# Mutating a nanobody against a Rheinheimera DUF4440 protein

The target was a DUF4440 domain-containing protein from Rheinheimera.

Target sequence: MHTDIIKQQLIALEQLLVQPATRLSVELLNRHLADDFYEIAATGRCFGKADVLERLPTETPPVITQQDFNCNFLADGLAQLTYRATIQRAENESSSYSVRSSLYRYDGEKWQMVFHQGTACEPFDVAEYEAMQEKIELLEELRMAEEQLNAGAGVSNNDARAQVLARINALK

Starting nanobody, numbered sequentially along the chain: QVQLQESGGGLVQAGGSLRLSCAASGSIGSNSFVTWYRQAPGKQREWVATMYPFGLLDYASSVEGRFTLSRDNAKNTVYLQMNSLKPEDTAVYYCNLFKGQREYWGQGTQVTVSS

Modelled complex:
Amino acid sequence: MHTDIIKQQLIALEQLLVQPATRLSVELLNRHLADDFYEIAATGRCFGKADVLERLPTETPPVITQQDFNCNFLADGLAQLTYRATIQRAENESSSYSVRSSLYRYDGEKWQMVFHQGTACEPFDVAEYEAMQEKIELLEELRMAEEQLNAGAGVSNNDARAQVLARINALK
Amino acid sequence: QVQLQESGGGLVQAGGSLRLSCAASGSIGSNSFVTWYRQAPGKQREWVATMYPFGLLDYASSVEGRFTLSRDNAKNTVYLQMNSLKPEDTAVYYCNLFKGQREYWGQGTQVTVSS
């Protein structure tokens, strides 16, 4: 079993569930929430899966950021994902800050979220997602160019490598 | 800033095939979600298929086994191969990219399946 691969899959699922288009899709929500899903909001109000499926598609999706993911494998087929999040419900409102915890359960075919809880916390510095994503893309391009050079195909890639490195330096 | 352009739609007889393309103006990358949605006249937009980060693929029950996602990283393009098309597949198909916690939409491409 590859725990690093599973960790990345669970982070991806958590990220998918905050995507605006996903939150408006009953079928996607239904696929990724367990039938016994349960949530405790930062206000202390509790929700089941039926409440979420009825509510989310009728809401305007908020802008949510997520950072500082950690994954703890509690048992075979059971994992806990924690992270810090901001939620902004309207463009002219301030963001709320929270620490989030999700439990995921494997059913033999897929992972589903079975539990989610948010707890309000002190403000923190929000990662610059756009610049970070650009840097990740540039590093991936550099890795691919290095693989091509190692395979003996890489003479044409030296200019591309130099351009990638220059763009990485511009991000500092 | 990414711009998306769908292509490959058109008129086809039932049982036929089409391949839709979603071309991005920049790198799609491996840490993004590419999703196809469709919307028929007078109906709500529905999920069709998603390419997850790191190459995982998932399909709506109505299209599983008939539709296939693929991509060409050199062209920054994701494809939706649609086989065994049915009249109920008639819709405008939209490409959605979720990258860097931002959502990007294409303009849509019309698919019409005649009986």
């Amino acid at each position: 079993m590859h725990t690093d691969i599973i960790k990345q899959q669970l982070i991806a699922l958590e990220q998918l569930l905050v995507q605006p288009a996903t939150r408006l899709s009953v079928e996607l929500l239904n696929r990724h929430l367990a039938d016994d899903f349960y949530e405790i909001a930062a206000t202390g109000r509790c929700f089941g899966k039926a409440d979420v499926l009825e509510r989310l598609p009728t809401e305007t999706p908020p802008v949510i950021t997520q950072q500082d993911f950690n994954c703890n494998f509690l048992a075979d087929g059971l994992a806990q994902l924690t992270y810090r999040a901001t939620i902004q419900r309207a463009e002219n409102e301030s963001s709320s800050y929270s620490v989030r915890s999700s439990l995921y359960r494997y059913d033999g075919e897929k992972w589903q979220m079975v539990f989610h809880q948010g707890t309000a916390c002190e403000p923190f510095d929000v990662a610059e997602y756009e610049a970070m994503q650009e840097k990740i893309e540039l590093l991936e391009e550099l890795r691919m160019a290095e693989e091509q050079l190692n395979a003996g195909a890489g003479v044409s890639n030296n200019d591309a490598r130099a351009q990638v490195l220059a763009r990485i330096n511009a991000l500092k | 800033q990414v711009q998306l352009q769908e292509s490959g739609g058109g008129l086809v007889q039932a049982g036929g095939s089409l391949r839709l393309s979603c071309a991005a103006s920049g790198s799609i990358g491996s840490n993004s979600f590419v999703t196809w949605y469709r919307q028929a006249p007078g109906k709500q937009r529905e999920w069709v298929a998603t390419m997850y980060p790191f190459g995982l693929l998932d399909y709506a029950s109505s299209v599983e086994g008939r539709f296939t996602l693929s991509r060409d990283n050199a062209k920054n393009t994701v494809y939706l191969q649609m086989n065994s098309l049915k009249p109920e597949d008639t819709a405008v198909y939209y490409c959605n990219l979720f990258k860097g916690q931002r959502e990007y939409w294409g303009q849509g491409t019309q698919v019409t399946v005649s009986s």

All structures and effects on binding described here were computed by a prediction model, not measured in a laboratory.

## 1. F98Y

Within the nanobody, the F98Y mutation greatly increased predicted affinity for the target. In CDR3, Phe98 had rested against the target's Gln15 and Gln19, whereas Tyr98 kept only Gln19. A hydroxyl may suit these polar surroundings, but no new hydrogen bond appeared, and the contacts did not explain so large a gain. This variant became the current lead.

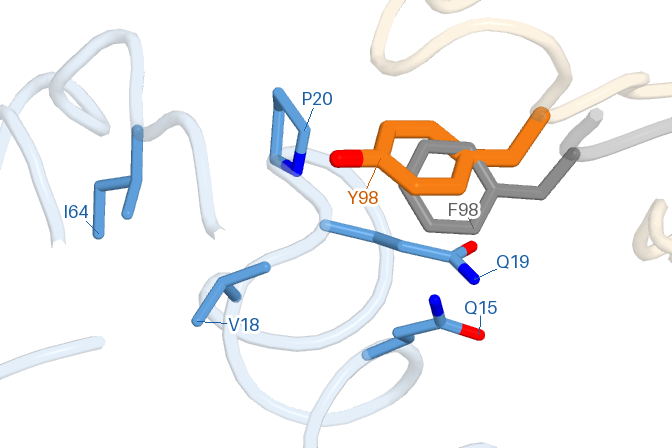
F98Y near Gln15, Gln19 and Pro20 of the target, with the old side chain gray, the new one orange and target residues blue. In every panel, a dashed line is a polar contact in that particular model; the description keeps to bonds found in a majority of the models.

## 2. G29Y, Y98F and E103V

Engineered into the current lead, G29Y, Y98F and E103V sharply loosened predicted binding. Tyr29 in CDR1 found no lasting partner, and Phe98 lay against the target's Gln15, Leu16 and Gln19. In CDR3, Val103 lost the glutamate's contacts with target Pro20 and Ala21, and the nanobody shifted. The loss could not be assigned to one mutation, and none was kept.

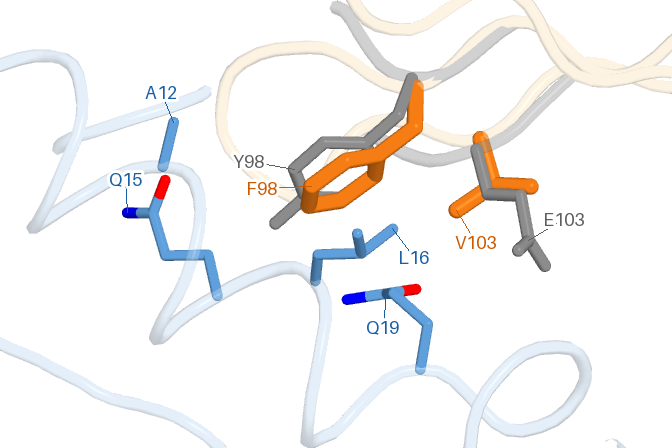
Y98F and E103V with target Ala12, Gln15, Leu16 and Gln19, the old binder overlaid on the new pose.

## 3. E103V

Carrying E103V alone, the modelled complex appeared far less stable than the current lead. Glu103 had packed against target Pro20 and hydrogen-bonded to the backbone of Ala21. Valine, whose side chain cannot make that bond, settled against target Gln19 as the pose moved. The glutamate probably helped hold the nanobody in register, and it was retained.

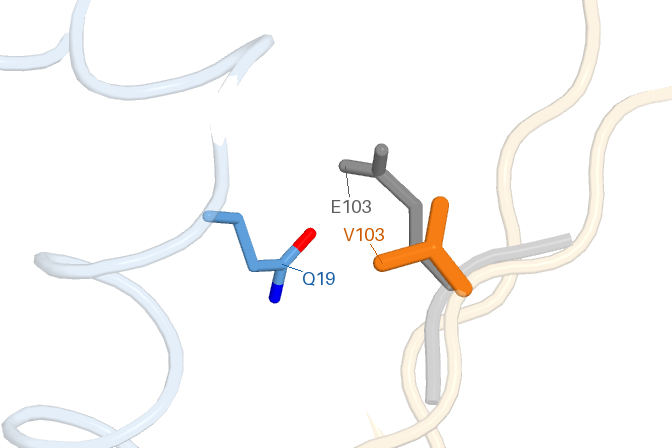
E103V beside target Gln19, with the old binder superimposed on the new pose.

## 4. F54Q, Y98T and K99T

Together, F54Q, Y98T and K99T decreased the nanobody's computed affinity. In CDR2, position 54 traded packing against target Gln8 for a hydrogen bond to Gln9. In CDR3, Thr98 met target Leu16 and Gln19, and Thr99 made a backbone hydrogen bond with target Tyr129. The pose shifted, however, and the binder's Tyr52 left target Leu13 and Leu16. The new polar bonds may not have repaid the lost packing, and the current lead stood.

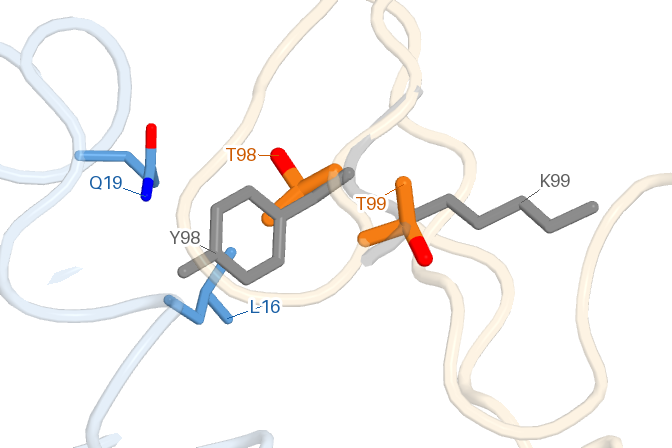
Y98T and K99T with target Leu16 and Gln19, the old binder overlaid on the new pose.

## 5. P53F

Introduced into the current lead, P53F greatly weakened predicted binding. Both side chains at this CDR2 position sat against target Ala12, so the contacts offered no explanation. Proline restricts the backbone and may have shaped the loop, or the phenyl ring may have been too bulky. Pro53 stayed.

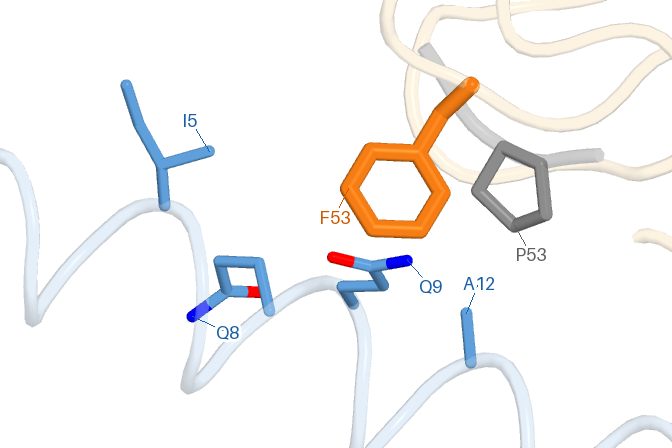
P53F with target Ile5, Gln8, Gln9 and Ala12.

## 6. D58E

With D58E, the modelled complex appeared more stable than the current lead. Glu58 in CDR2 preserved the aspartate's packing and salt bridge with target Arg31 and added a hydrogen bond to His32. The binder's neighbouring Tyr59 also gained a backbone hydrogen bond with Arg31. The extra methylene probably let one carboxylate reach both target side chains. This variant, carrying F98Y and D58E, became the current lead.

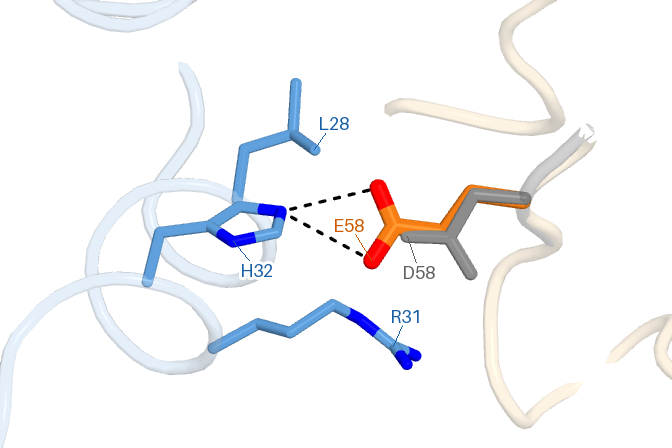
D58E with target Leu28, Arg31 and His32, the old binder superimposed on the new pose.

## 7. E58S

The E58S mutation lowered the nanobody's predicted affinity steeply. Short and uncharged, serine only grazed target Arg31, giving up both the salt bridge and the hydrogen bond to His32. The binder's Ser61 and Arg102 gained polar interactions with target Glu27 and Glu130, respectively, but these apparently could not compensate. Glu58 was kept.

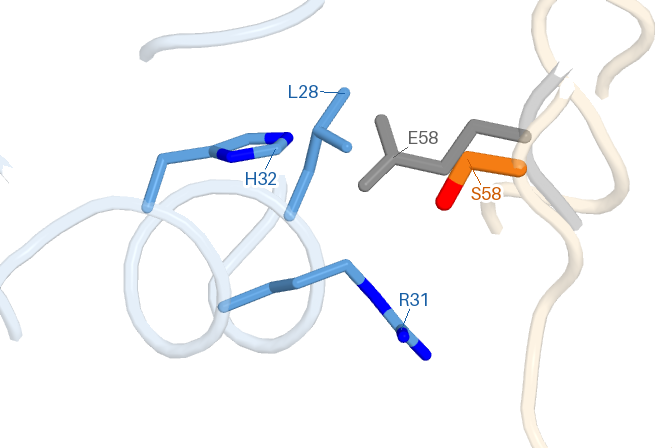
E58S with target Leu28, Arg31 and His32.

## 8. N96L

Built into the current lead, N96L left predicted binding about the same. At this CDR3 position, asparagine and leucine alike only brushed target Gln19 and Ala21, which may be why the change in polarity mattered little. The binder's Phe33 lost its contact with target Gln19 at no evident cost. The mutation was not carried forward.

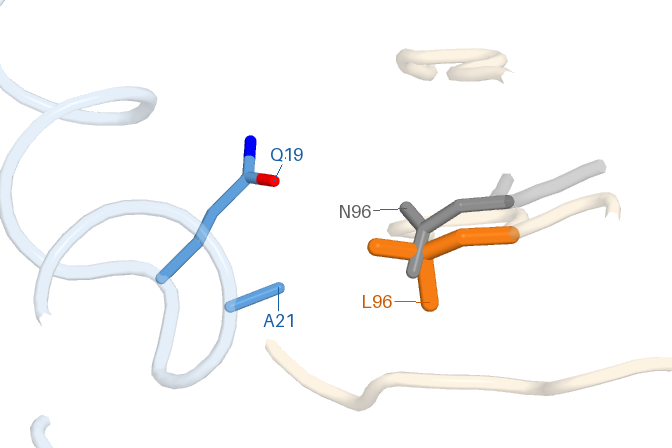
N96L with target Gln19 and Ala21.

## 9. Y98F

Carrying the reversion Y98F, the modelled complex appeared much less stable than the current lead. Either ring lay against target Gln19, so the contacts again left the difference unexplained. Still, the exchange had now been made alone in both directions, and each time the prediction strongly favored the hydroxyl. Tyr98 remained.

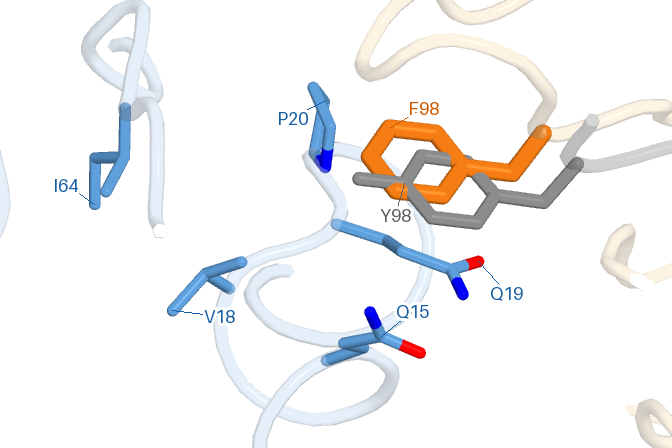
Y98F with target Gln15, Val18, Gln19, Pro20 and Ile64.

## 10. G26T, S27M and E103H

In combination, G26T, S27M and E103H greatly decreased computed affinity. Gly26 and Ser27 in CDR1 had only skimmed the target around Glu141, while Glu103 had engaged target Pro20 and Ala21. The variant could not be placed reliably, so its contacts were unknown. Losing Glu103 was a plausible cause, given E103V, but the CDR1 mutations could not be excluded. All three were dropped.

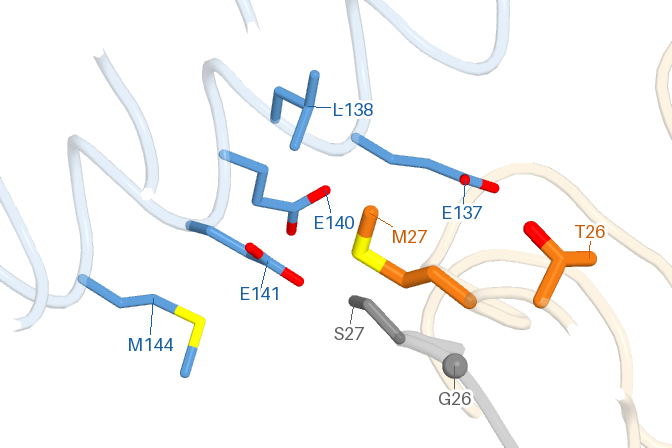
S27M and G26T with target Glu137, Glu140, Glu141 and Met144.

## 11. F33N

Engineered into the current lead, F33N loosened predicted binding by a wide margin. Phe33 in CDR1 had stretched along a target helix, covering Ala12, Gln15, Leu16 and Gln19. Asparagine offered only a hydrogen bond to the Ala12 backbone, and the binder's Glu58 lost its salt bridge with target Arg31. This helical face seemed to need a broad nonpolar partner, and Phe33 was retained.

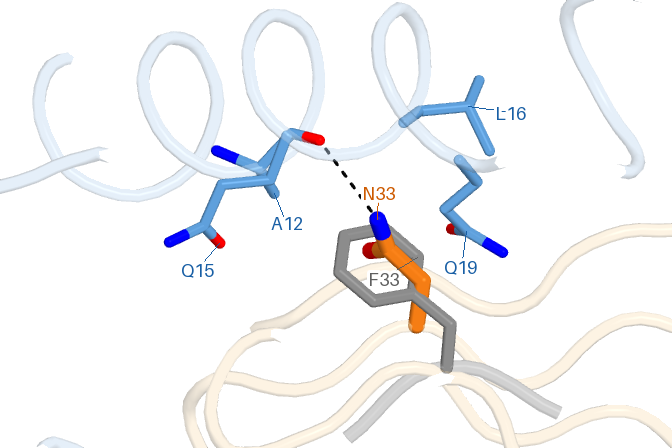
F33N with target Ala12, Gln15, Leu16 and Gln19.

## 12. Y98T, K99N and Q101N

With Y98T, K99N and Q101N in CDR3, the modelled complex appeared far less stable than the current lead. Thr98 still touched target Gln19, and Asn101 held on to target Thr65 and Gln66, though not Tyr129. Asn99 lost the lysine's salt bridge with target Glu137, the pose moved, and the binder's Glu58 lost its bond to target His32. Removing Tyr98 probably contributed, although its share was not isolated. The current lead was unchanged.

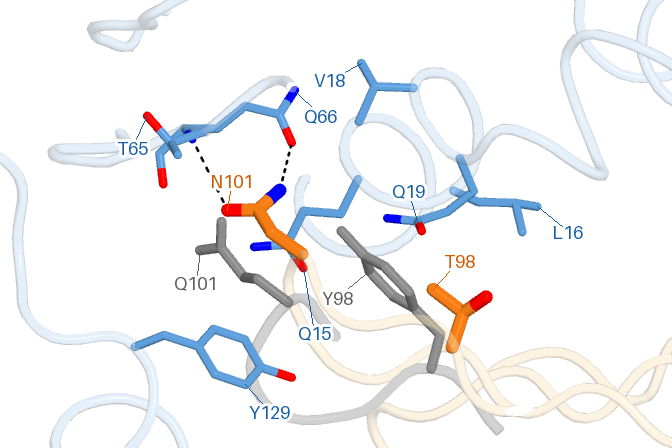
Q101N and Y98T with target Gln19, Thr65, Gln66 and Tyr129.

## 13. F54E, Q101S and E103W

Within the nanobody, F54E, Q101S and E103W sharply reduced predicted affinity. Glu54 gave up the phenyl ring's packing against target Gln9 and Ala12, and Ser101 scarcely reached target Gln66 and Tyr129. Trp103 covered target Val18, Gln19 and Pro20 but lacked the bond to the Ala21 backbone. Its added surface apparently could not offset the combined losses, and the variant was set aside.

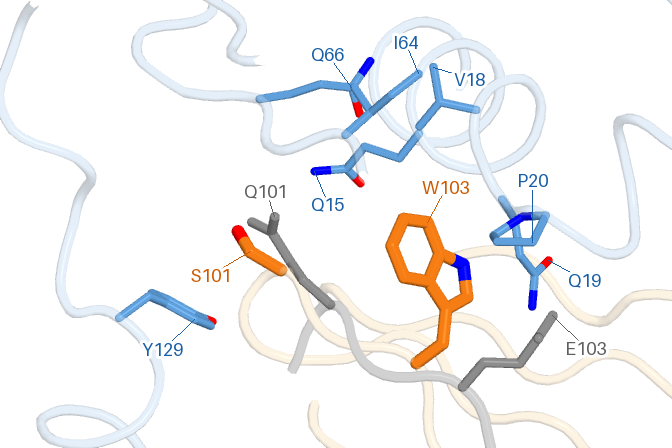
E103W and Q101S with target Val18, Gln19, Pro20, Gln66 and Tyr129.

## 14. S27W, F54N and E58M

Added to the current lead, S27W, F54N and E58M made predicted binding much weaker. Trp27 gained packing against target Glu140 and Glu141, while Asn54 barely reached target Gln9. Met58 lay against target Arg31 and His32 without the salt bridge or hydrogen bond. As with E58S, the missing carboxylate was a likely cause, though losing Phe54 may also have counted. None of these mutations was kept.

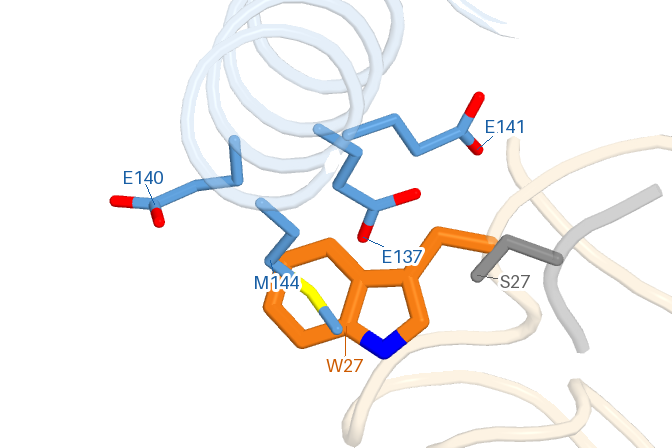
S27W with target Glu137, Glu140, Glu141 and Met144.

## 15. G29T, Y52W and Q101N

Carrying G29T, Y52W and Q101N, the modelled complex appeared more stable than the current lead. In CDR2, Trp52 kept the tyrosine's contacts with target Ala12, Leu13 and Leu16 and extended to His32. Asn101 preserved the glutamine's packing against target Thr65 and Tyr129 and its bond to the Gln66 backbone, while Thr29 merely grazed target Gln133. Wider coverage by the indole was a plausible explanation, but no variant tested it alone. All three mutations were carried forward.

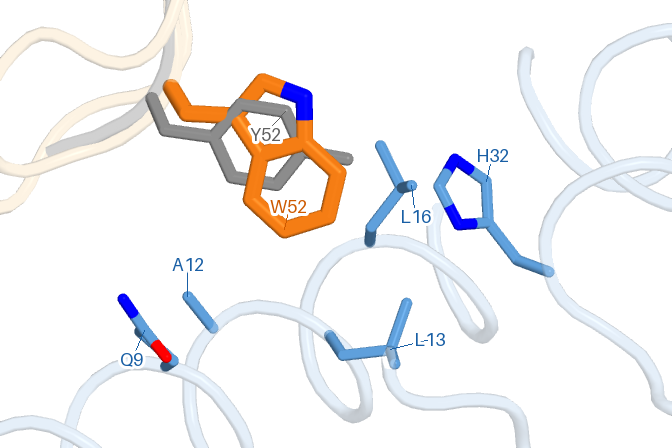
Y52W with target Gln9, Ala12, Leu13, Leu16 and His32.

## The final design and what the target favors

The best design overall combined G29T, Y52W, D58E, F98Y and Q101N. It was predicted to bind far better than the starting nanobody, and its interface was modelled with confidence.

Final sequence: QVQLQESGGGLVQAGGSLRLSCAASGSITSNSFVTWYRQAPGKQREWVATMWPFGLLEYASSVEGRFTLSRDNAKNTVYLQMNSLKPEDTAVYYCNLYKGNREYWGQGTQVTVSS

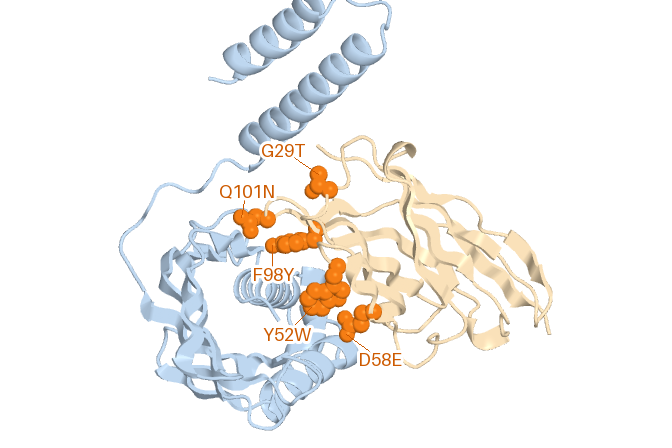
The whole final complex, with the target pale blue, the nanobody pale orange and side chains that differ from the start as orange spheres.

The predictions favored broad aromatic side chains over the target's Ala12, Leu13 and Leu16, supplied by the binder's Phe33 and Trp52, with Pro53 alongside. Around that patch they preferred particular polar residues: glutamate at binder position 58 for target Arg31 and His32, tyrosine at 98 against target Gln19, and glutamate at 103 for the target's Ala21 backbone. Either glutamine or asparagine at binder position 101 reached the target's Gln66 backbone. The framework's Tyr37, Trp47 and Trp105 added packing but were never varied.

The predictions argued against a small polar residue at binder position 33, phenylalanine at 53, and removal of either interface carboxylate at 58 and 103 or the hydroxyl at 98. Polar replacements for Phe54 appeared only in poorer variants, though always with other mutations. Overall, the models favored extending existing contacts while keeping these anchors and the pose intact.